# Antibody swaps at the helix and strand of a GIY-YIG domain

A phenylalanine ring marked the site on the target, a bacterial GIY-YIG domain-containing protein. It projected from a helix bearing charged side chains, next to a largely hydrophobic strand. The binder was an antibody Fv.

Target sequence: MAYSVYILKSKIDGNLYIGQTENISRRLEAHFEGHVKSTKNRRPLTLVHIEHFDSRSEAMRREKEIKRISSKDFKRRLRKRSFG

Starting design: VH: DVQLQESGPSLVKPSQTLSLTCSVTGDLITSDLWSWIRKFPGNRLEYMGFVSDDDFPDYNPSLKSRISITRDTSKNQYYLDLNSVTTEDTATYYCANFFLRYWGQGTLVTVSA VL: DIVLTQSPATLSVTPGNSVSLSCRASQSVSSNLHWYQQKSHESPRLLIKYATTLMSGIPSRFSGSGSGTDFTLSINSVETEDFGMYFCQQNISLSMTFGGGTKLEIK

Co-folded model of the target and the binder:
């Protein structure tokens, strides 16, 4: 699996961050250590979902699909673990 | 600094569930993700999986039907349950944080009739 | 699963000499290769993360190199405290795996 779509939750604001990466371990470490501009002021962060893909185009398409889901509906799906 | 300590039985019979506790001190378990690793006789290490602060687990596919990793924030502990064990599950079990920087001392669990 | 093959299985060395330990991955892991030391009756200790980054508190005689499939841990002027097991570990994905280990022992 070369590509991942992941979802983080901020413990400060309770909102989600959806991202895509070809190196999940480096990307998560960067988020958690405050090296990602868009999330550094939203730490602490936790991992709430991850999906793996063989191609970047599949991952980018899935990332867009997830971002189109309303925030309320998406949080409901996560609480029921019906998303993954 | 963060310290981890495994606890649980040292002997488990085949077909039973192996249950271990990791007690974390020096930080809250809500500040990281937490893993289990085991070392078999012969020094082979196997990553078993992790659980996140939001109770999201991710397991090694070879164990997925038998493994559960859970946590209790009020006790600052997380847990391993491994169902239907066999003698091949005899190993030293370690708890560790997500990026495997901090490790417990390890506990030997023998599966024997 | 990504198989990590470490060689040699055992390496005998006289203190003061330098050694290199090999880790080969069955497919590319980019730079996502980490090195651990485990002495008898101790937990693994992370020495080097991401192929080349020396962890705080680890002596500078340890260094790492490589990317993709071929990685090396080097110990310049081995000291008696360095004897024990060395493992490589990959995390290019969350399906993490370890190498079989190299035992470093006194010659």
């Amino acid at each position: 699996m070369a590509y991942s779509v992941y979802i983080l939750k901020s413990k400060i604001d309770g909102n989600l961050y959806i991202g895509q990466t070809e190196n999940i371990s480096r990307r998560l470490e960067a988020h958690f250590e405050g090296h990602v501009k868009s999330t550094k002021n939203r730490r602490p962060l936790t991992l709430v979902h991850i999906e793996h893909f063989d191609s970047r185009s599949e991952a980018m398409r899935r990332e867009k699909e997830i971002k189109r889901i309303s925030s309320k509906d998406f949080k409901r799906r996560l609480r029921k673990r019906s998303f993954g | 600094d963060v310290q981890l300590q495994e606890s649980g039985p040292s002997l488990v019979k085949p077909s039973q569930t192996l249950s271990l506790t990791c007690s974390v001190t020096g930080d809250l378990i809500t500040s990281d993700l937490w893993s289990w690793i085991r070392k078999f006789p012969g020094n082979r290490l196997e990553y078993m999986g992790f659980v996140s602060d939001d109770d999201f687990p991710d397991y090694n596919p070879s164990l997925k039907s038998r493994i559960s990793i859970t946590r209790d924030t009020s006790k600052n502990q997380y847990y391993l349950d491994l169902n239907s064990v066999t003698t091949e599950d005899t190993a030293t079990y370690y708890c560790a944080n997500f990026f495997l920087r901090y490790w417990g001392q390890g506990t030997l669990v023998t599966v024997s009739a | 699963d990504i198989v990590l093959t470490q060689s040699p299985a055992t390496l005998s060395v006289t203190p003061g000499n330098s050694v290199s330990l090999s880790c080969r991955a069955s497919q590319s892991v980019s730079s996502n290769l980490h090195w651990y030391q485990q002495k008898s009756h101790e937990s693994p200790r992370l020495l080097i993360k991401y192929a080349t980054t020396l962890m705080s508190g680890i002596p500078s005689r340890f260094s790492g190199s490589g990317s993709g499939t071929d990685f090396t841990l080097s110990i310049n002027s081995v000291e008696t405290e360095d004897f024990g097991m060395y493992f490589c570990q990959q995390n290019i994905s969350l399906s993490m795996t370890f190498g079989g280990g190299t035992k470093l022992e006194i010659k």

Nothing was measured in the lab; structures and outcomes alike were computed by a prediction model. Binder residues are marked HC (heavy chain) or LC (light chain), and unmarked residues are the target's. Numbering is sequential along each chain. Each candidate was built on, and compared with, the best design so far, called the working design.

## CDR-H1 and the light-chain loops

The binder bearing HC Thr30Ser/Ser31Asn/Leu33Ile and LC Ser31Glu was predicted to engage the target more tightly than the start, and became the working design. LC Glu31 turned a hydrogen bond with Arg26 into a salt bridge, a plausible source of the gain, though no swap was tested alone. HC Ser30 kept the backbone hydrogen bond to Lys11, HC Asn31 made no stable contact, and HC Ile33 retained Phe32 but left Leu47.

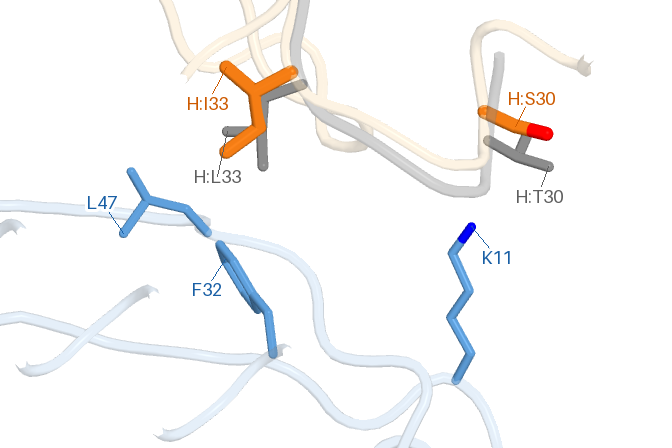
HC Leu33Ile and Thr30Ser near target Lys11, Phe32 and Leu47, with old side chains gray, new ones orange and target residues blue. Here and below, any dashes link polar atoms that lie close in one sampled model; some don't hold up in repeat predictions, and the text doesn't count them.

Once HC Asp54Glu and LC Asn91Glu were introduced, the modelled interaction weakened sharply. The longer HC Glu54 lost the aspartate's salt bridge to Lys9 and backbone hydrogen bond to Arg81. LC Glu91 still hydrogen-bonded to Ser25, but may have brought an unpaired charge into the interface. HC Arg71 also came close to the like-charged Lys11.

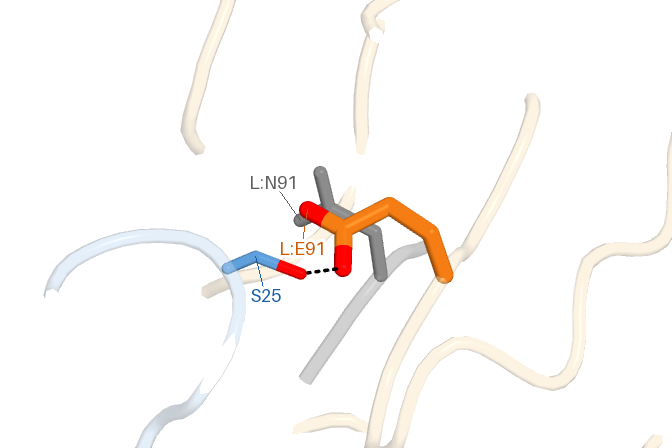
LC Asn91Glu beside target Ser25.

Predicted affinity after HC Ile33Trp and LC Ser93Leu stood below that of the working design. The tryptophan reached beyond Phe32 to Leu8, Leu28, Thr46, Leu47 and the Leu45 backbone, while LC Leu93 met Ala2 and His52. However, HC Phe56 lost Ile50 and HC Phe98 lost Leu28, suggesting that the added bulk displaced existing packing.

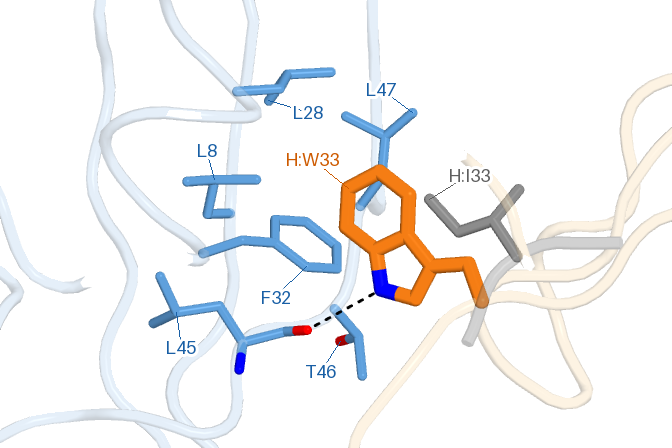
HC Ile33Trp among target Leu8, Leu28, Phe32, Leu45, Thr46 and Leu47.

## CDR-H2 along the strand

After HC Asp54Thr/Phe56Val/Phe98Tyr and LC Asn32Lys, the binder showed a large loss in predicted affinity. It could not be placed reliably, so its contacts were unknown. Previously, HC Phe56 had covered Leu47 through Ile50 and Arg81, HC Phe98 had rested on Leu28, and LC Asn32 had hydrogen-bonded to Asn23. Valine may have been too small to replace the ring, but any of the swaps could have contributed.

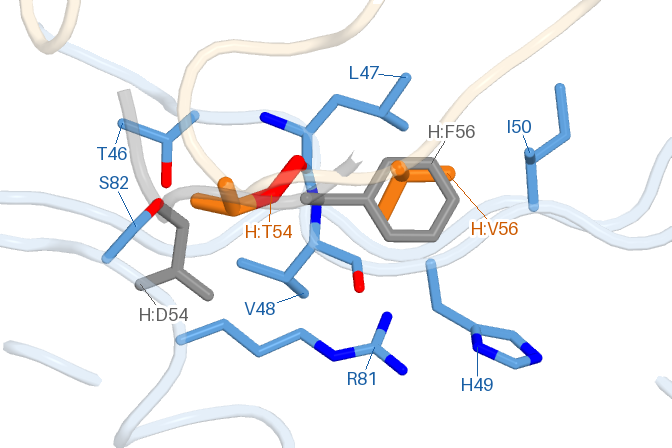
HC Phe56Val and Asp54Thr near target Thr46 through Ile50, Arg81 and Ser82.

With HC Ser30Thr/Phe50Val, computed affinity was maintained, and the working design stayed unchanged. HC Thr30 still hydrogen-bonded to Lys11, and HC Asn31 now did too. HC Val50 lost the ring's contact with Leu47, which therefore appeared dispensable.

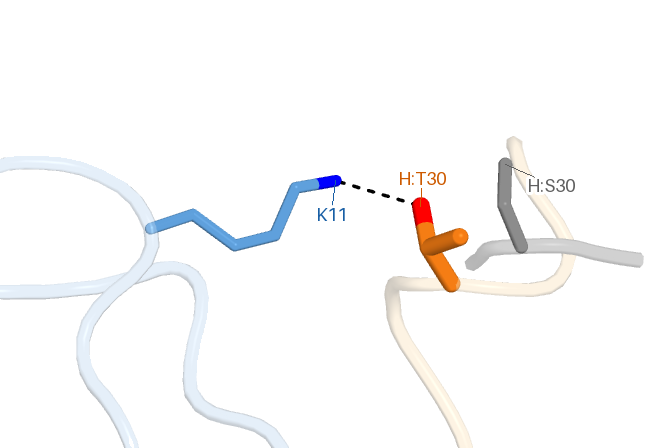
HC Ser30Thr beside target Lys11.

The binder bearing HC Phe56Tyr/Phe98Leu was predicted to bind about as tightly as the working design, and was not retained. Tyrosine preserved the ring's packing along the strand and on Arg81. HC Leu98 lost contact with Leu28 at little apparent cost.

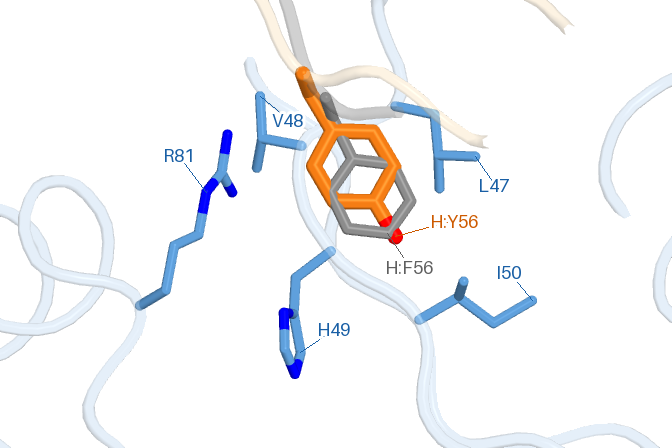
HC Phe56Tyr against target Leu47 through Ile50 and Arg81.

Once HC Asp54Ala/Asp58Glu was introduced, the modelled interaction strengthened, and this candidate became the working design. HC Ala54 exchanged the Lys9 and Arg81 contacts for packing on Val48 and a backbone hydrogen bond to Thr46, so the Lys9 salt bridge was not required. HC Asp58 had made no stable contact, whereas the longer glutamate packed on and hydrogen-bonded to His52, which LC Leu94 now also touched. Either swap could have supplied the gain.

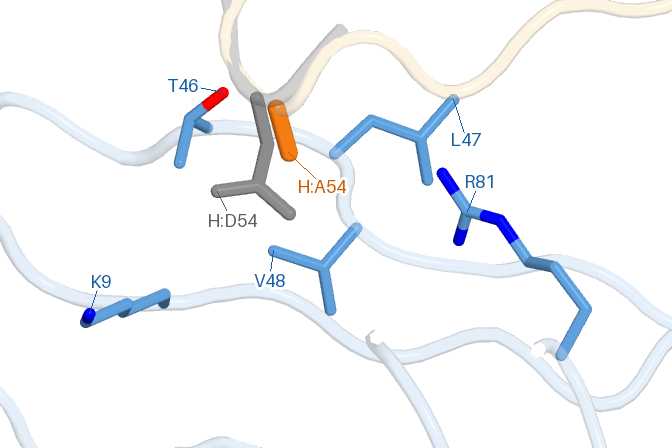
HC Asp54Ala near target Lys9, Thr46, Leu47, Val48 and Arg81.

## The helix face and adjoining loops

Predicted affinity after HC Ser52Gly and LC Lys49Asn stood far below that of the working design. Glycine removed the hydroxyl that bonded to the Leu47 backbone, and asparagine reduced the Glu29 salt bridge to a hydrogen bond. HC Ser30 and HC Asp53 also lost their bonds to Lys11. A new salt bridge from HC Arg101 to Glu29 evidently did not compensate.

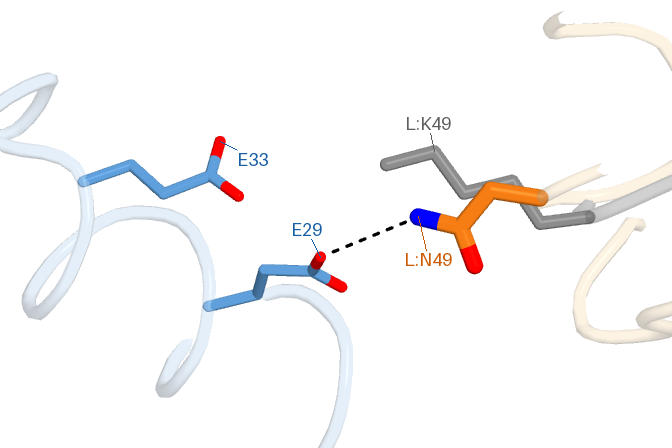
LC Lys49Asn near target Glu29 and Glu33.

After HC Asp55Arg and LC Asn91His, the binder showed a steep loss in expected affinity. HC Arg55 contacted Leu78 in place of the aspartate's backbone hydrogen bond to Arg81, while LC His91 kept the Ser25 contacts. HC Ser30 and HC Asp53 again lost their bonds to Lys11. A positive charge may have been ill suited to this lysine- and arginine-rich end of the target, although the histidine could not be excluded as the cause.

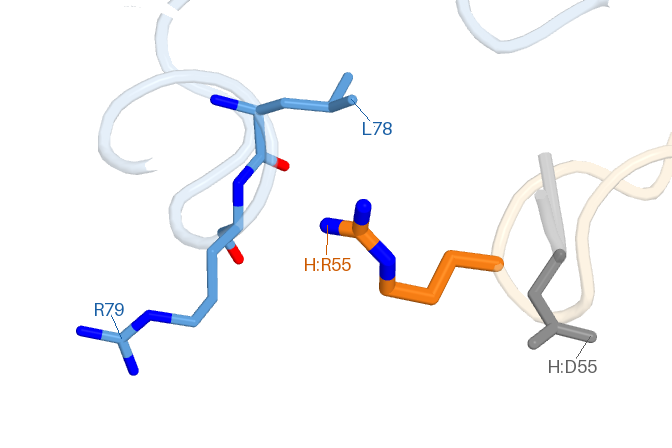
HC Asp55Arg near target Leu78 and Arg79.

With HC Phe99Asp and LC Asn91Met, computed affinity worsened greatly. HC Phe99 had lain across Ser25, Leu28, Glu29 and Phe32. In a shifted pose, the aspartate paired with Thr46 and Arg81 instead, and LC Met91 left Ser25 and only grazed Phe32. A carboxylate was probably a poor fit for a greasy patch bordered by a glutamate.

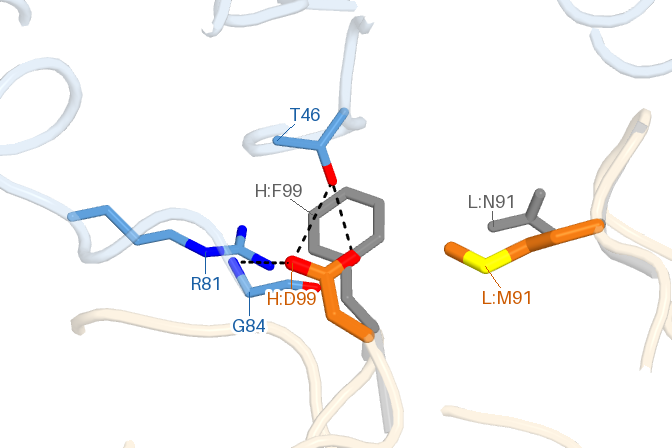
HC Phe99Asp and LC Asn91Met near target Thr46, Arg81 and Gly84, with the old binder laid onto the new pose.

## Around Lys11 and Thr46

The binder bearing HC Asp53Gly and LC Ser30Arg was predicted to engage the target more tightly, and became the working design. Glycine gave up the Lys11 salt bridge and most of the packing on Thr46, while the arginine only brushed Glu22 and Asn23. These contacts did not explain the gain. Removing the side chain may have let CDR-H1 settle closer: HC Ser30 gained a backbone hydrogen bond to Thr46, and HC Asn31 bonded to Lys11 and packed on Pro44.

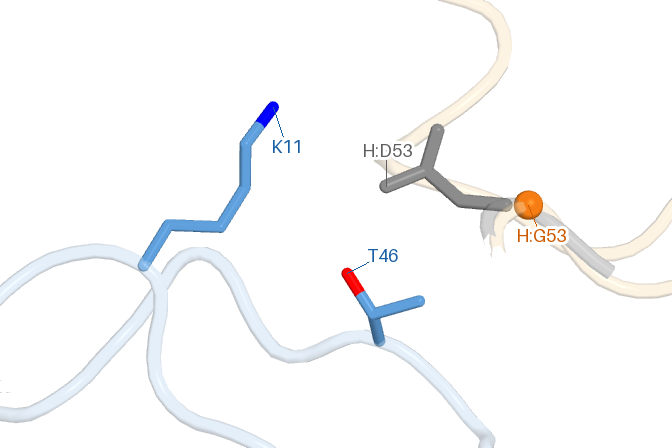
HC Asp53Gly near target Lys11 and Thr46.

Once HC Ser30Gly and LC Ile92Lys were introduced, the modelled interaction persisted essentially unaltered, and neither swap was kept. HC Gly30 lost the hydrogen bonds to Lys11 and Thr46. New bonds from LC Lys92 to the Glu22 backbone and from HC Ala54 to Thr46 may have offset this.

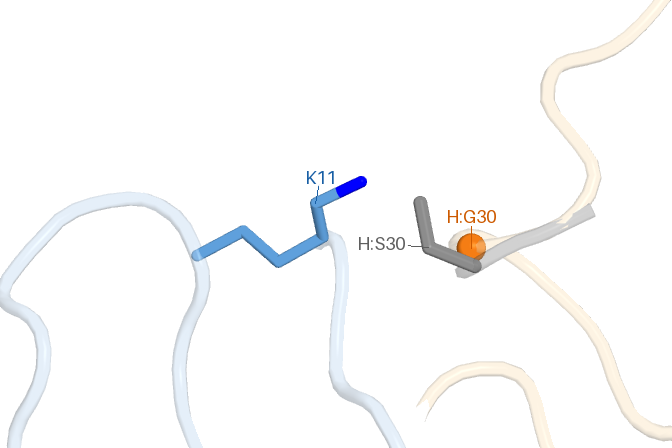
HC Ser30Gly beside target Lys11.

Predicted affinity after HC Asp32Asn/Phe56Tyr stood level with that of the working design, which remained in place. HC Asn32, like the aspartate, only skimmed Phe32. HC Tyr56 kept the strand packing and added Leu47 and a hydrogen bond to the Ile50 backbone, again suggesting that either ring served.

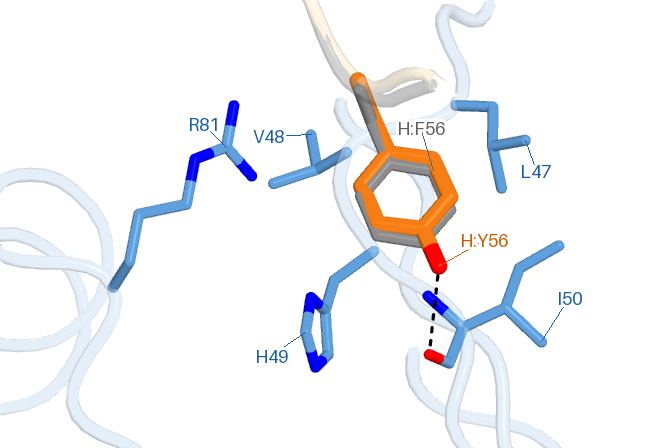
HC Phe56Tyr against target Leu47 through Ile50 and Arg81.

## The aromatic contacts of CDR-H2 and CDR-L2

After HC Ser30Pro/Asn31Asp/Phe56Asp and LC Tyr50Asn, the binder showed a loss in predicted affinity. HC Pro30 and HC Asp31 lay against Phe32 instead of bonding to Lys11. HC Asp56 lost the strand, and HC Ser52 lost its bond to Leu47. LC Asn50 retained Arg26 and the hydrogen bond to Glu29, but no longer packed on the glutamate. The reduced aromatic surface plausibly contributed.

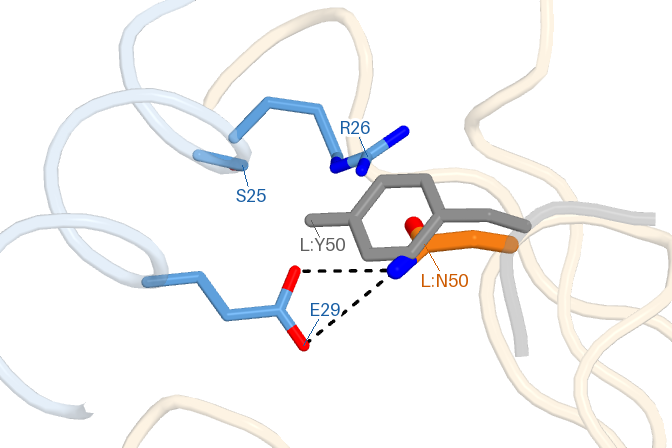
LC Tyr50Asn near target Ser25, Arg26 and Glu29.

With HC Ile33Gln/Phe50Met/Phe56Leu and LC Ile92Leu, computed affinity worsened. HC Gln33 kept Phe32 but traded packing on Leu47 for a bond to its backbone. HC Leu56 touched Leu47 through His49 without reaching Ile50, and HC Glu58 lost His52. HC Met50 and LC Leu92 remained marginal, so the loss probably arose along the strand.

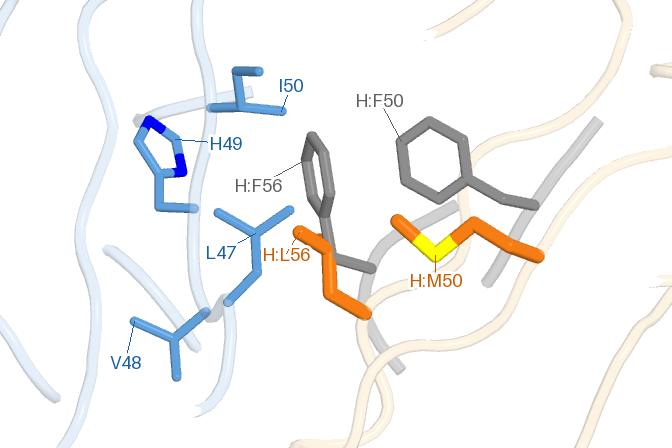
HC Phe56Leu and Phe50Met beside target Leu47 through Ile50.

The binder bearing HC Asn31Asp/Ser52Ala/Asp55Ser and LC Tyr50Arg was predicted to bind far less tightly than the working design. It adopted a different pose, with HC Asp31 at Arg26, HC Ala52 at Ser25, HC Ser55 at Phe32 and LC Arg50 at His52 and Phe53. Losing the serine's bond to Leu47 and the tyrosine's packing on Arg26 and Glu29 may have destabilized the original arrangement.

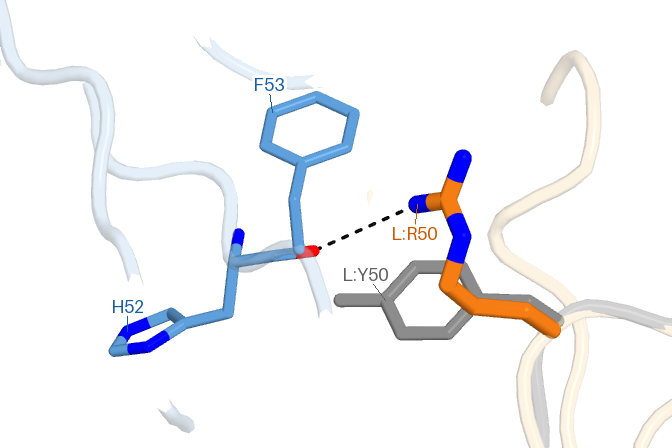
LC Tyr50Arg near target His52 and Phe53, with the old binder laid onto the new pose.

Once HC Ser52Asn/Phe56Leu and LC Tyr50Arg/Asn91Gly were introduced, the modelled interaction weakened markedly. The pose again differed: HC Asn52 moved from Leu47 to His49 and Ile50, HC Leu56 lay on His49 and Glu51, and LC Gly91 lost Ser25. LC Arg50 formed a salt bridge with Glu29, apparently too little to offset these disruptions.

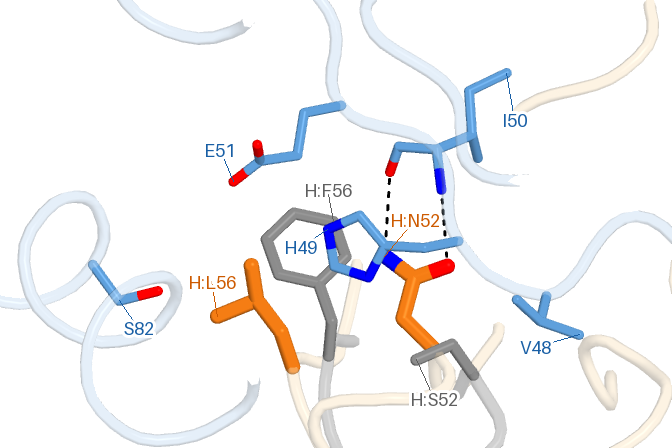
HC Phe56Leu and Ser52Asn near target Val48 through Glu51 and Ser82, with the old binder laid onto the new pose.

## The interface as a whole

The best design combined HC Thr30Ser/Ser31Asn/Leu33Ile/Asp53Gly/Asp54Ala/Asp58Glu with LC Ser30Arg/Ser31Glu. It had a confidently modelled interface and was predicted to bind far better than the start.

Final design: VH: DVQLQESGPSLVKPSQTLSLTCSVTGDLISNDIWSWIRKFPGNRLEYMGFVSGADFPEYNPSLKSRISITRDTSKNQYYLDLNSVTTEDTATYYCANFFLRYWGQGTLVTVSA VL: DIVLTQSPATLSVTPGNSVSLSCRASQSVRENLHWYQQKSHESPRLLIKYATTLMSGIPSRFSGSGSGTDFTLSINSVETEDFGMYFCQQNISLSMTFGGGTKLEIK

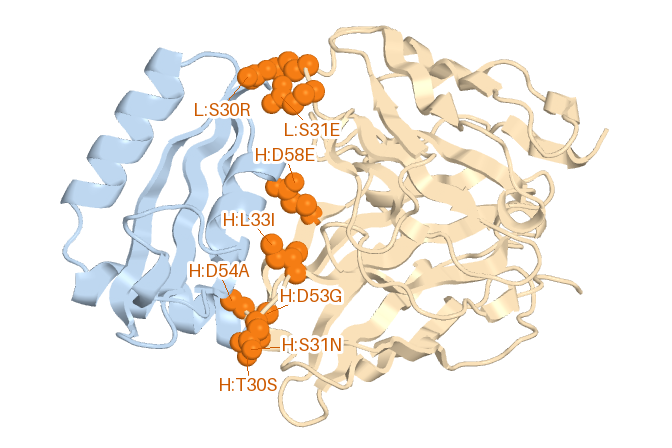
The final complex, with the target pale blue, the binder pale orange and side chains differing from the start shown as orange spheres.

Because swaps came in groups, preferences at individual positions remained inferences. On the helix, the predictions favored HC Phe99 over Leu28 and Phe32, a medium hydrophobic residue at HC 33, and LC Tyr50 across Arg26 and Glu29. Complementary charges accompanied that packing: LC Glu31 for Arg26, and LC Lys49 for Glu29 and Glu33.

Along the strand, they favored HC Ser52 bonding to the Leu47 backbone, small residues at HC 53 and 54, phenylalanine or tyrosine at HC 56, and HC Glu58 reaching His52. HC 30, 50 and 98 tolerated some change.

Every candidate that replaced HC Ser52, HC Asp55, LC Tyr50 or LC Asn91, the partner of Ser25, lost predicted affinity. The predictions also argued against tryptophan at HC 33 and against giving up the ring at HC 56 or HC 99.